# Side chains at a minibinder interface with a Nocardia NTF2 family protein

The surface covered by this 66-residue minibinder belonged to a nuclear transport factor 2 family protein from Nocardia. It comprised an arginine-bearing helix, strands and loops rich in histidine and charged residues, and a C-terminal tail of prolines and threonines.

Target sequence: MSEPERTRHLYADLQHFYAAQMRLLDDGFAEEWAATFEPDGSLVQSHRSSARKGRADIADGLRRTVERLRASGTVRRHWIGNITIENDSAAADVIHTRYYALIVESDGEQAPRVHLSADIRDQLVPDRHTWLVRERTITHDPVPTTTPGK

Starting binder: SKIIEKILNADDDSDDPILYFIKKFIKKFLKDNPGLSGSGRAELKYYTSEYLKKYSPSLYKEFIKE

Modelled complex:
Amino acid sequence: MSEPERTRHLYADLQHFYAAQMRLLDDGFAEEWAATFEPDGSLVQSHRSSARKGRADIADGLRRTVERLRASGTVRRHWIGNITIENDSAAADVIHTRYYALIVESDGEQAPRVHLSADIRDQLVPDRHTWLVRERTITHDPVPTTTPGK
Amino acid sequence: SKIIEKILNADDDSDDPILYFIKKFIKKFLKDNPGLSGSGRAELKYYTSEYLKKYSPSLYKEFIKE
């Protein structure tokens, strides 16, 4: 298989990995979603002072979010795209990716809306026939911090 | 029940940056204004409610329940 063909197959595999991972996240399967990270994996978010580390902490974050979303009757979907492989060396097993995320919310009473926008970077480690996230770094686009219109 | 109390009881270190911001804002406002009057509490409630209505209707809906 030529190098361009290998790259196309890798990209297709990554697309499927992310699609399945975001489905777990959106469906609220907190433990299963956290299991897509390494056992000691990190979830770093630009607004928080500390990372979530390890599957238990990562799962707890999603579990709390799911509880809030159910309480408000909110459906949330993570739409990702513009995925690039950022590696400059084929020698490393670790894959570095960058992509954009839009979090769309809907509650059946108002039109679906974009809740958050983010720039995401992952370190992915091969595991059997799939990947585990070693580290995810989420840079949320700034949220408003000023008084709503007067 | 009060929207401010519900927000303060939510996660301190939320994965949602809007909830994270508004909770930090309320905590700082109360710390900076000990002995807050009824009109001051009403102003805080108004700002908080208008912020959430605009930037996260889902959080607003959750916190006004009851």

All structures and effects described here were computed predictions, untested by experiment. Each mutant was built on the template, meaning the best design up to that point, and every substitution was in the binder.

## 1. S14T

Binder loop residue S14 hydrogen-bonded through its backbone to target H47. Once S14T was introduced, predicted binding became neither tighter nor weaker, and the template stayed. Threonine kept the bond, probably because a main-chain contact asks little of the side chain.

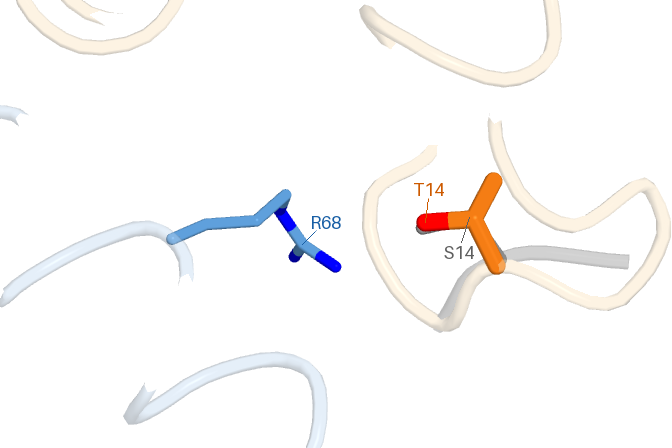
S14T near target R68, with the old side chain gray, the new one orange and the target blue. Only one of the repeated predictions is pictured each time, with dashes for its possible hydrogen bonds; only those that persist from model to model count as bonds in the text.

## 2. Y51K

Y51, in binder helix 3, lay against target P144 and P148 and hydrogen-bonded to the P144 backbone. The predicted consequence of Y51K was weakened binding, and it was dropped. Lysine found no steady partner, suggesting that a flexible, charged chain could not replace a flat ring against prolines.

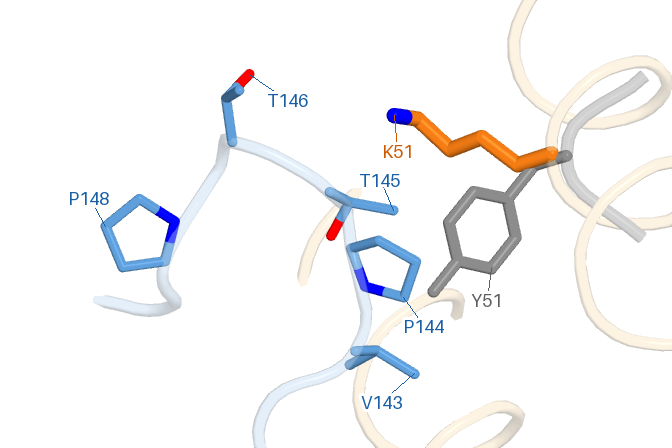
Y51K beside target V143, P144, T145, T146 and P148.

## 3. Y55W and S56I

Y55, in helix 3, rested on target P144, while loop residue S56 grazed target R113 and H115. With both substitutions present, the modelled hold loosened, so neither was kept. W55 retained P144 and made a backbone hydrogen bond to H115, while I56 only brushed R113. Binder D13 lost its salt bridge to target R48, so the added bulk may have disturbed distant contacts.

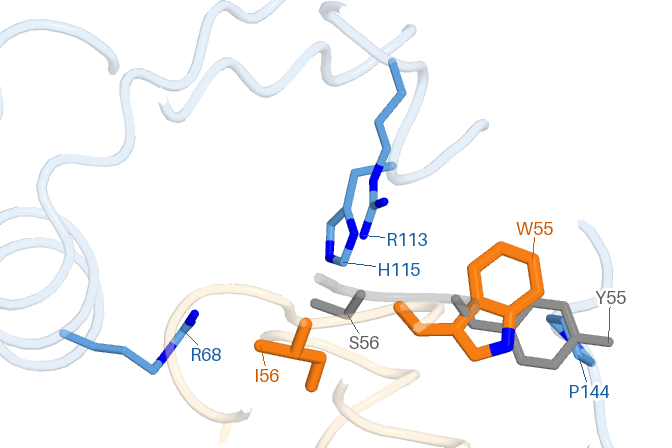
Y55W and S56I with target R68, R113, H115 and P144.

## 4. P17K and L19W

In helix 2, P17 nestled among target H47, L116, H140 and V143, and L19 touched target R68. The pair greatly weakened predicted binding and was discarded. The binder could no longer be placed reliably. A charge in the proline's niche or an oversized ring at position 19 could have been responsible.

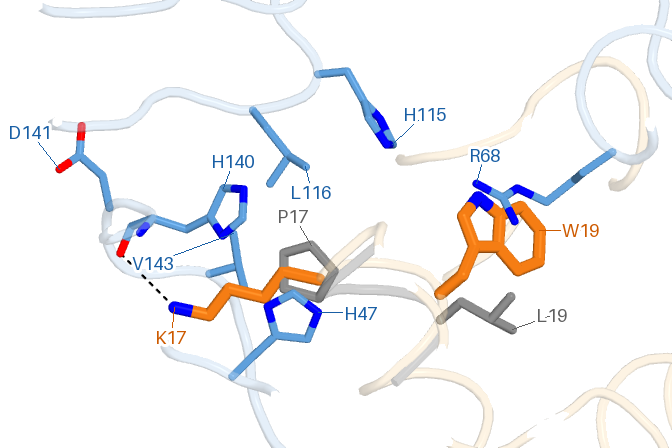
P17K and L19W with target H47, R68, L116, H140 and V143.

## 5. E50V

E50, in helix 3, leaned on target P148. Once E50V was introduced, the binder became weaker in prediction, and the template stood. Valine scarcely reached P148, and binder Y51 lost its packing against target P144. The short, branched side chain probably supported the tail less well.

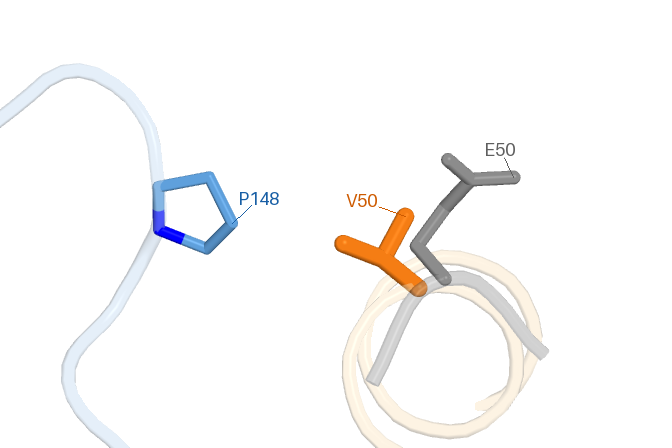
E50V beside target P148.

## 6. E62Y

E62, in helix 4, lay against target R68. The computed consequence of E62Y was strengthened binding, and this mutant became the template. Tyrosine kept R68 and added target A71, while binder K61 gained a salt bridge to target D107. The ring likely covered the target helix more fully.

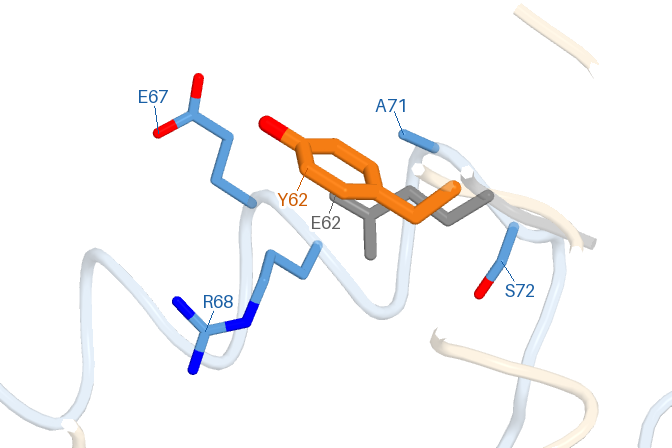
E62Y with target E67, R68, A71 and S72.

## 7. F21Y and Y47W

F21, in helix 2, touched target T145, and Y47, in helix 3, touched target T147. With both substitutions present, the predicted grip held level, and the template was retained. Y21 had no stable contact, and W47 only skimmed target P148, G149 and K150. The original threonine contacts may have contributed little.

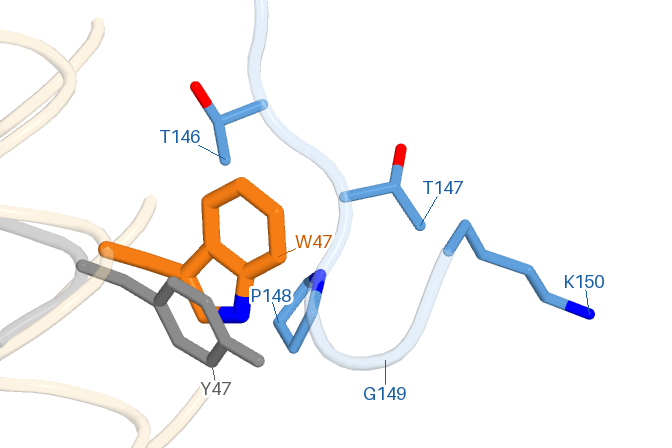
Y47W along the target tail from T146 to K150.

## 8. D15W and Y55F

Loop residue D15 formed salt bridges with target R48 and R52 and backbone hydrogen bonds to target Q45 and H47. Binder Y55 touched target P144 and P148. These substitutions sharply weakened modelled binding and were rejected. In an altered pose, W15 met target L25 instead, while F55 kept P144. Losing the aspartate's polar network was the likelier cause, although neither change was tried alone.

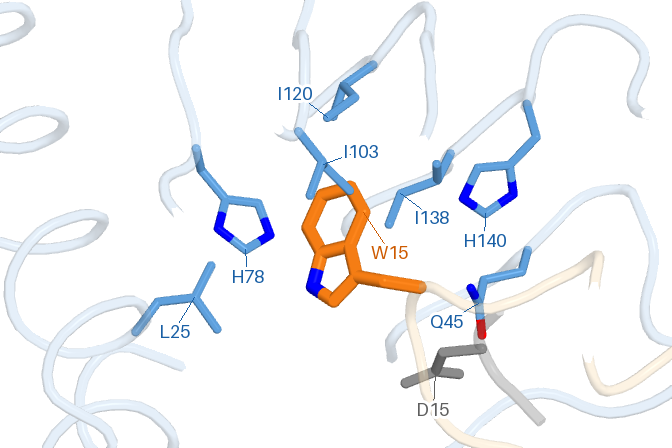
D15W, with the old binder overlaid on the new pose, among target L25, Q45, H78, I103, I120, I138 and H140.

## 9. F21Y

The template's F21 rested on target T145. Once F21Y was introduced alone, expected binding was essentially unchanged, and it was not adopted. Tyrosine kept T145 and hydrogen-bonded to the target T146 backbone. Losses elsewhere, including binder D15's salt bridge to target R48, may have offset that gain.

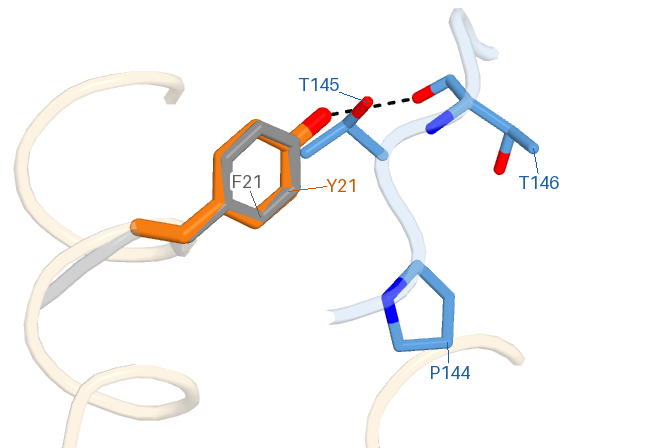
F21Y beside target P144, T145 and T146.

## 10. Y47W

Binder Y47 contacted target T147. The predicted consequence of Y47W alone was preserved binding, leaving the template as it was. Tryptophan reached target P148 as well as T147, but either aromatic ring apparently sufficed here.

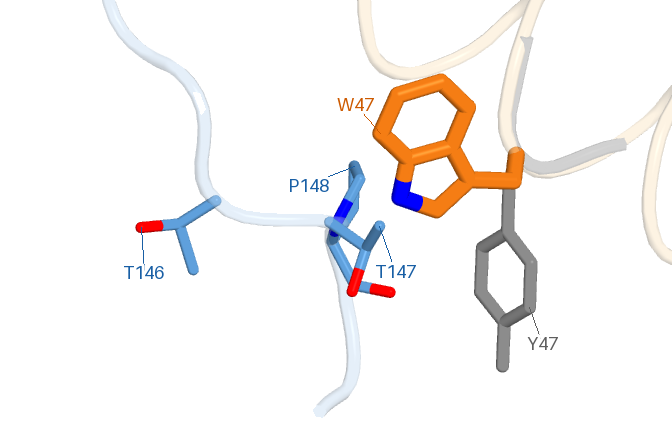
Y47W with target T146, T147 and P148.

## 11. S14T and Y20A

Binder S14 bonded to target H47, while Y20, in helix 2, lay on target H47 and R48 and hydrogen-bonded to the H47 backbone. With both substitutions present, the computed hold stayed about the same, and neither was carried forward. T14 kept its backbone bond, but A20 hardly reached H47. Despite its contacts, this tyrosine seemed dispensable.

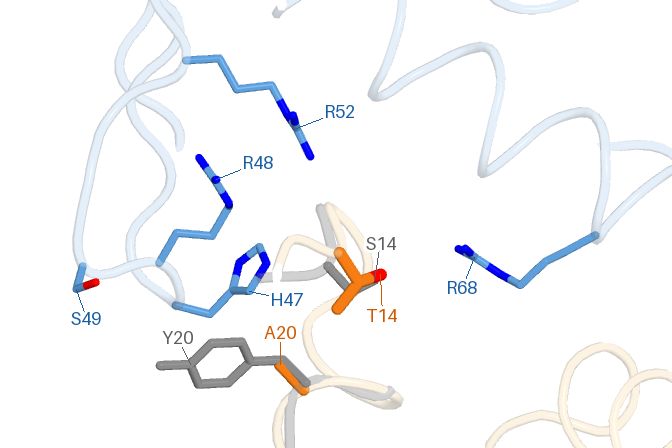
S14T and Y20A with target H47, R48, S49, R52 and R68.

## 12. D11Q and Y51I

Loop residue D11 formed salt bridges with target R52 and R64, and binder Y51 engaged target P144 and P148. The pair weakened predicted binding and was set aside. Q11 merely grazed R64, and I51 kept only P148. Lost charge pairing and the lost hydrogen bond to P144 were both plausible causes.

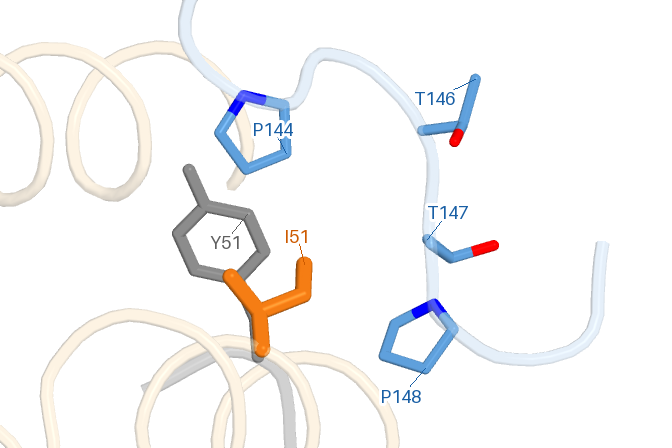
Y51I beside target P144, T146, T147 and P148.

## 13. Y20S and F21Y

Binder Y20 covered target H47 and R48, and its neighbor F21 touched target T145. Once both were substituted, the design became a tighter binder in prediction and took over as template. S20 barely met H47, whereas Y21 lay on target V143 and T145 and hydrogen-bonded to the T146 backbone. Binder F25 and F29 also gained tail contacts. Since F21Y alone had been neutral, shrinking residue 20 may have let helix 2 settle toward the tail, although Y20S was never isolated.

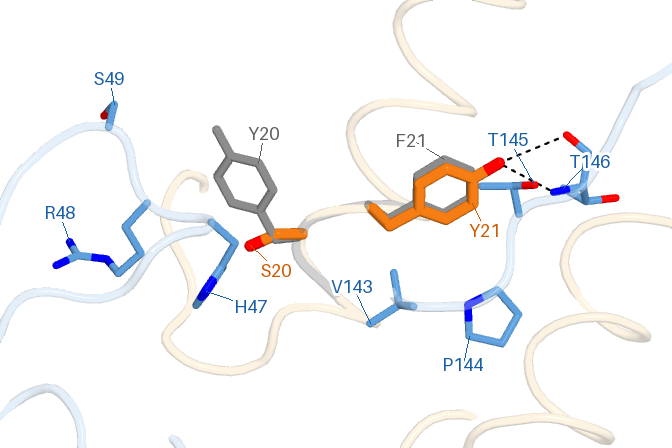
Y20S and F21Y with target H47 to S49 and V143 to T146.

## 14. Y47W

In the new template, Y47 rested on target P148. The modelled consequence of Y47W was again preserved binding, and tyrosine stayed. Tryptophan added target G149, but extra coverage near the tail's tip was apparently worth little.

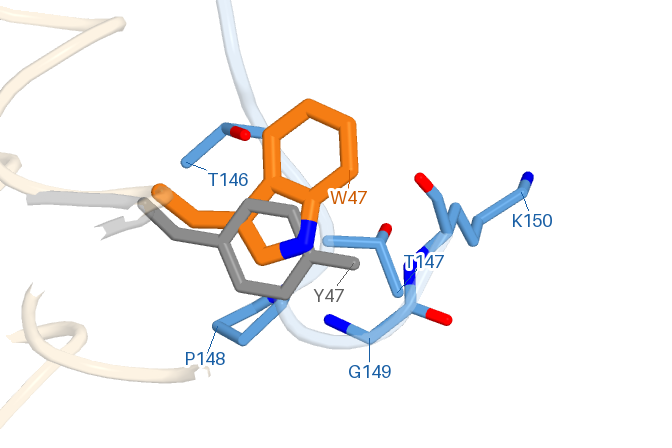
Y47W alongside target T146 to K150.

## 15. D11Q and D13N

In the binder loop, D11 formed a salt bridge with target R64, and D13 formed another with target R48 while hydrogen-bonding to target S49. With both amides present, the predicted hold loosened, and the aspartates were retained. Q11 and N13 still hydrogen-bonded to their arginines, but the salt bridges were gone. This suggested that charge mattered beyond polarity alone.

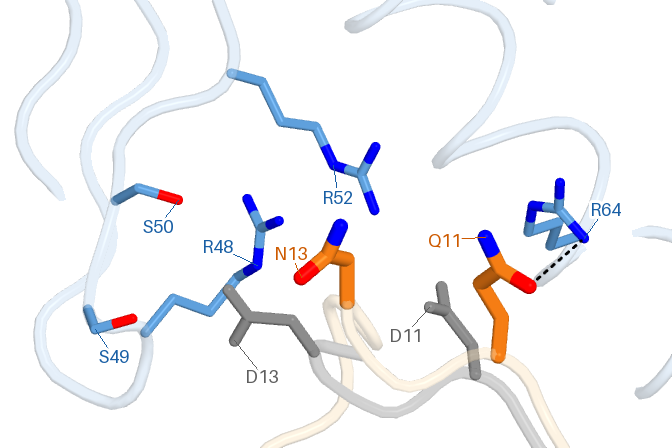
D11Q and D13N with target R48, S49, S50, R52 and R64.

## 16. D15A and F25I

Binder D15 engaged target Q45, H47, R48 and R52, while F25, in helix 2, covered target T146 and P148. The substitutions severely weakened computed binding and were dropped. A15 kept only the backbone bond to H47, and I25 only P148. As with D15W, the missing carboxylate was a likely cause, though the accompanying change could have contributed.

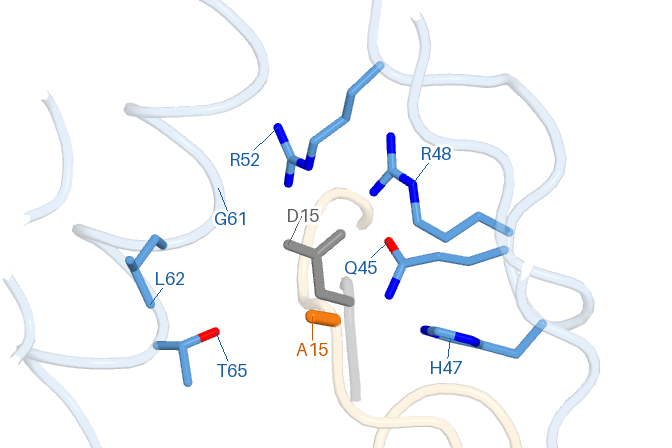
D15A among target Q45, H47, R48, R52, G61, L62 and T65.

## 17. D13A and K61N

Binder D13 engaged target R48 and S49. K61, in helix 4, touched target S72 and formed salt bridges with target D107 and E109. Once both were substituted, the binder became far weaker in prediction, and the template stood. A13 had no lasting contact, while N61 kept S72 and hydrogen-bonded to D107. Either site's lost charge pairing might have mattered.

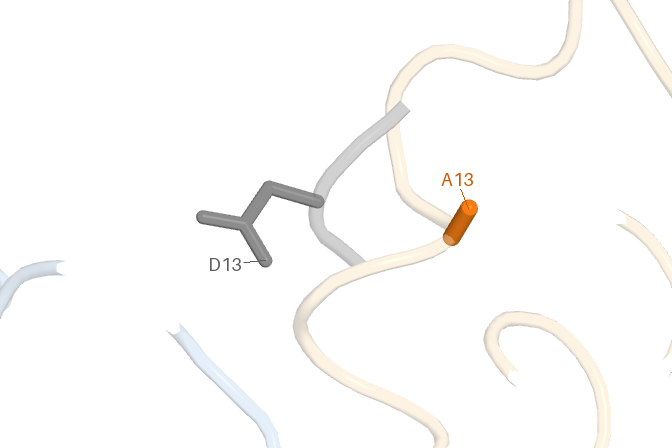
D13A, with the old binder overlaid on the new pose and no target residue near enough to draw.

## 18. S56M and K61N

Binder S56 only skimmed target R113 and H115, while binder K61 met target S72, D107 and E109. The predicted consequence of this pair was strengthened binding, and it became the template. M56 settled against H115, and N61 just brushed E109. Methionine's longer, nonpolar reach plausibly helped, although it was not tried alone. Because K61N was tolerated here, D13A looked the likelier cause of the preceding loss.

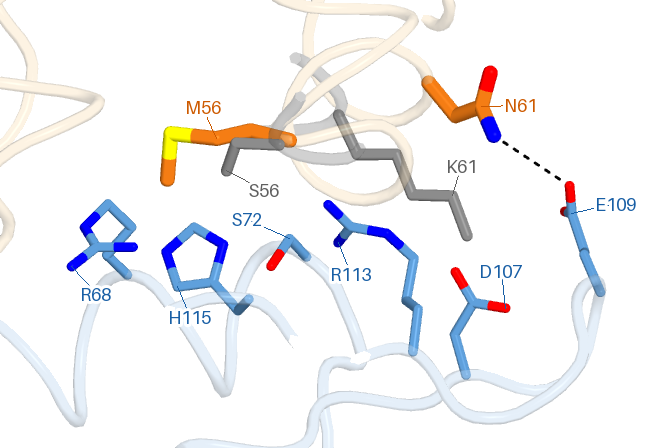
S56M and K61N with target R68, S72, D107, E109, R113 and H115.

## The final design

The best design carried Y20S, F21Y, S56M, K61N and E62Y. Its interface was confidently modelled, and it was predicted to bind far better than the starting binder.

Final binder: SKIIEKILNADDDSDDPILSYIKKFIKKFLKDNPGLSGSGRAELKYYTSEYLKKYMPSLYNYFIKE

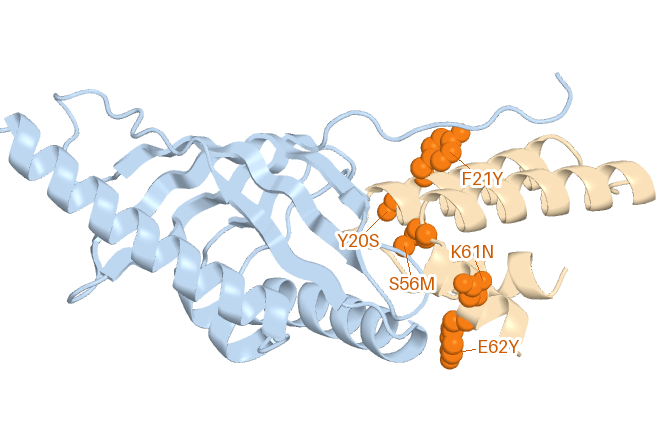
The final complex, with the target pale blue, the binder pale orange and the substituted side chains as orange spheres.

## What this target wanted from a binder

The predictions favored an acidic binder loop facing the target's arginines, with aspartates at 11, 13 and 15. Every mutant that removed one fared worse, although each carried a second change. They also favored keeping compact P17 in its histidine-lined niche, together with L19 against target R68.

Along the target tail, the predictions favored aromatic binder residues, particularly Y51, with E50 retained beside it. Y21 paired with a small serine at 20 was preferred, and position 47 accepted tyrosine or tryptophan. Elsewhere they favored tyrosine at 62 against the target helix, and methionine at 56 against target H115 in combination with asparagine at 61.

The changes to avoid, by these predictions, were neutralizing the loop, placing lysine at 51 or valine at 50, and the pairs P17K with L19W and Y55W with S56I.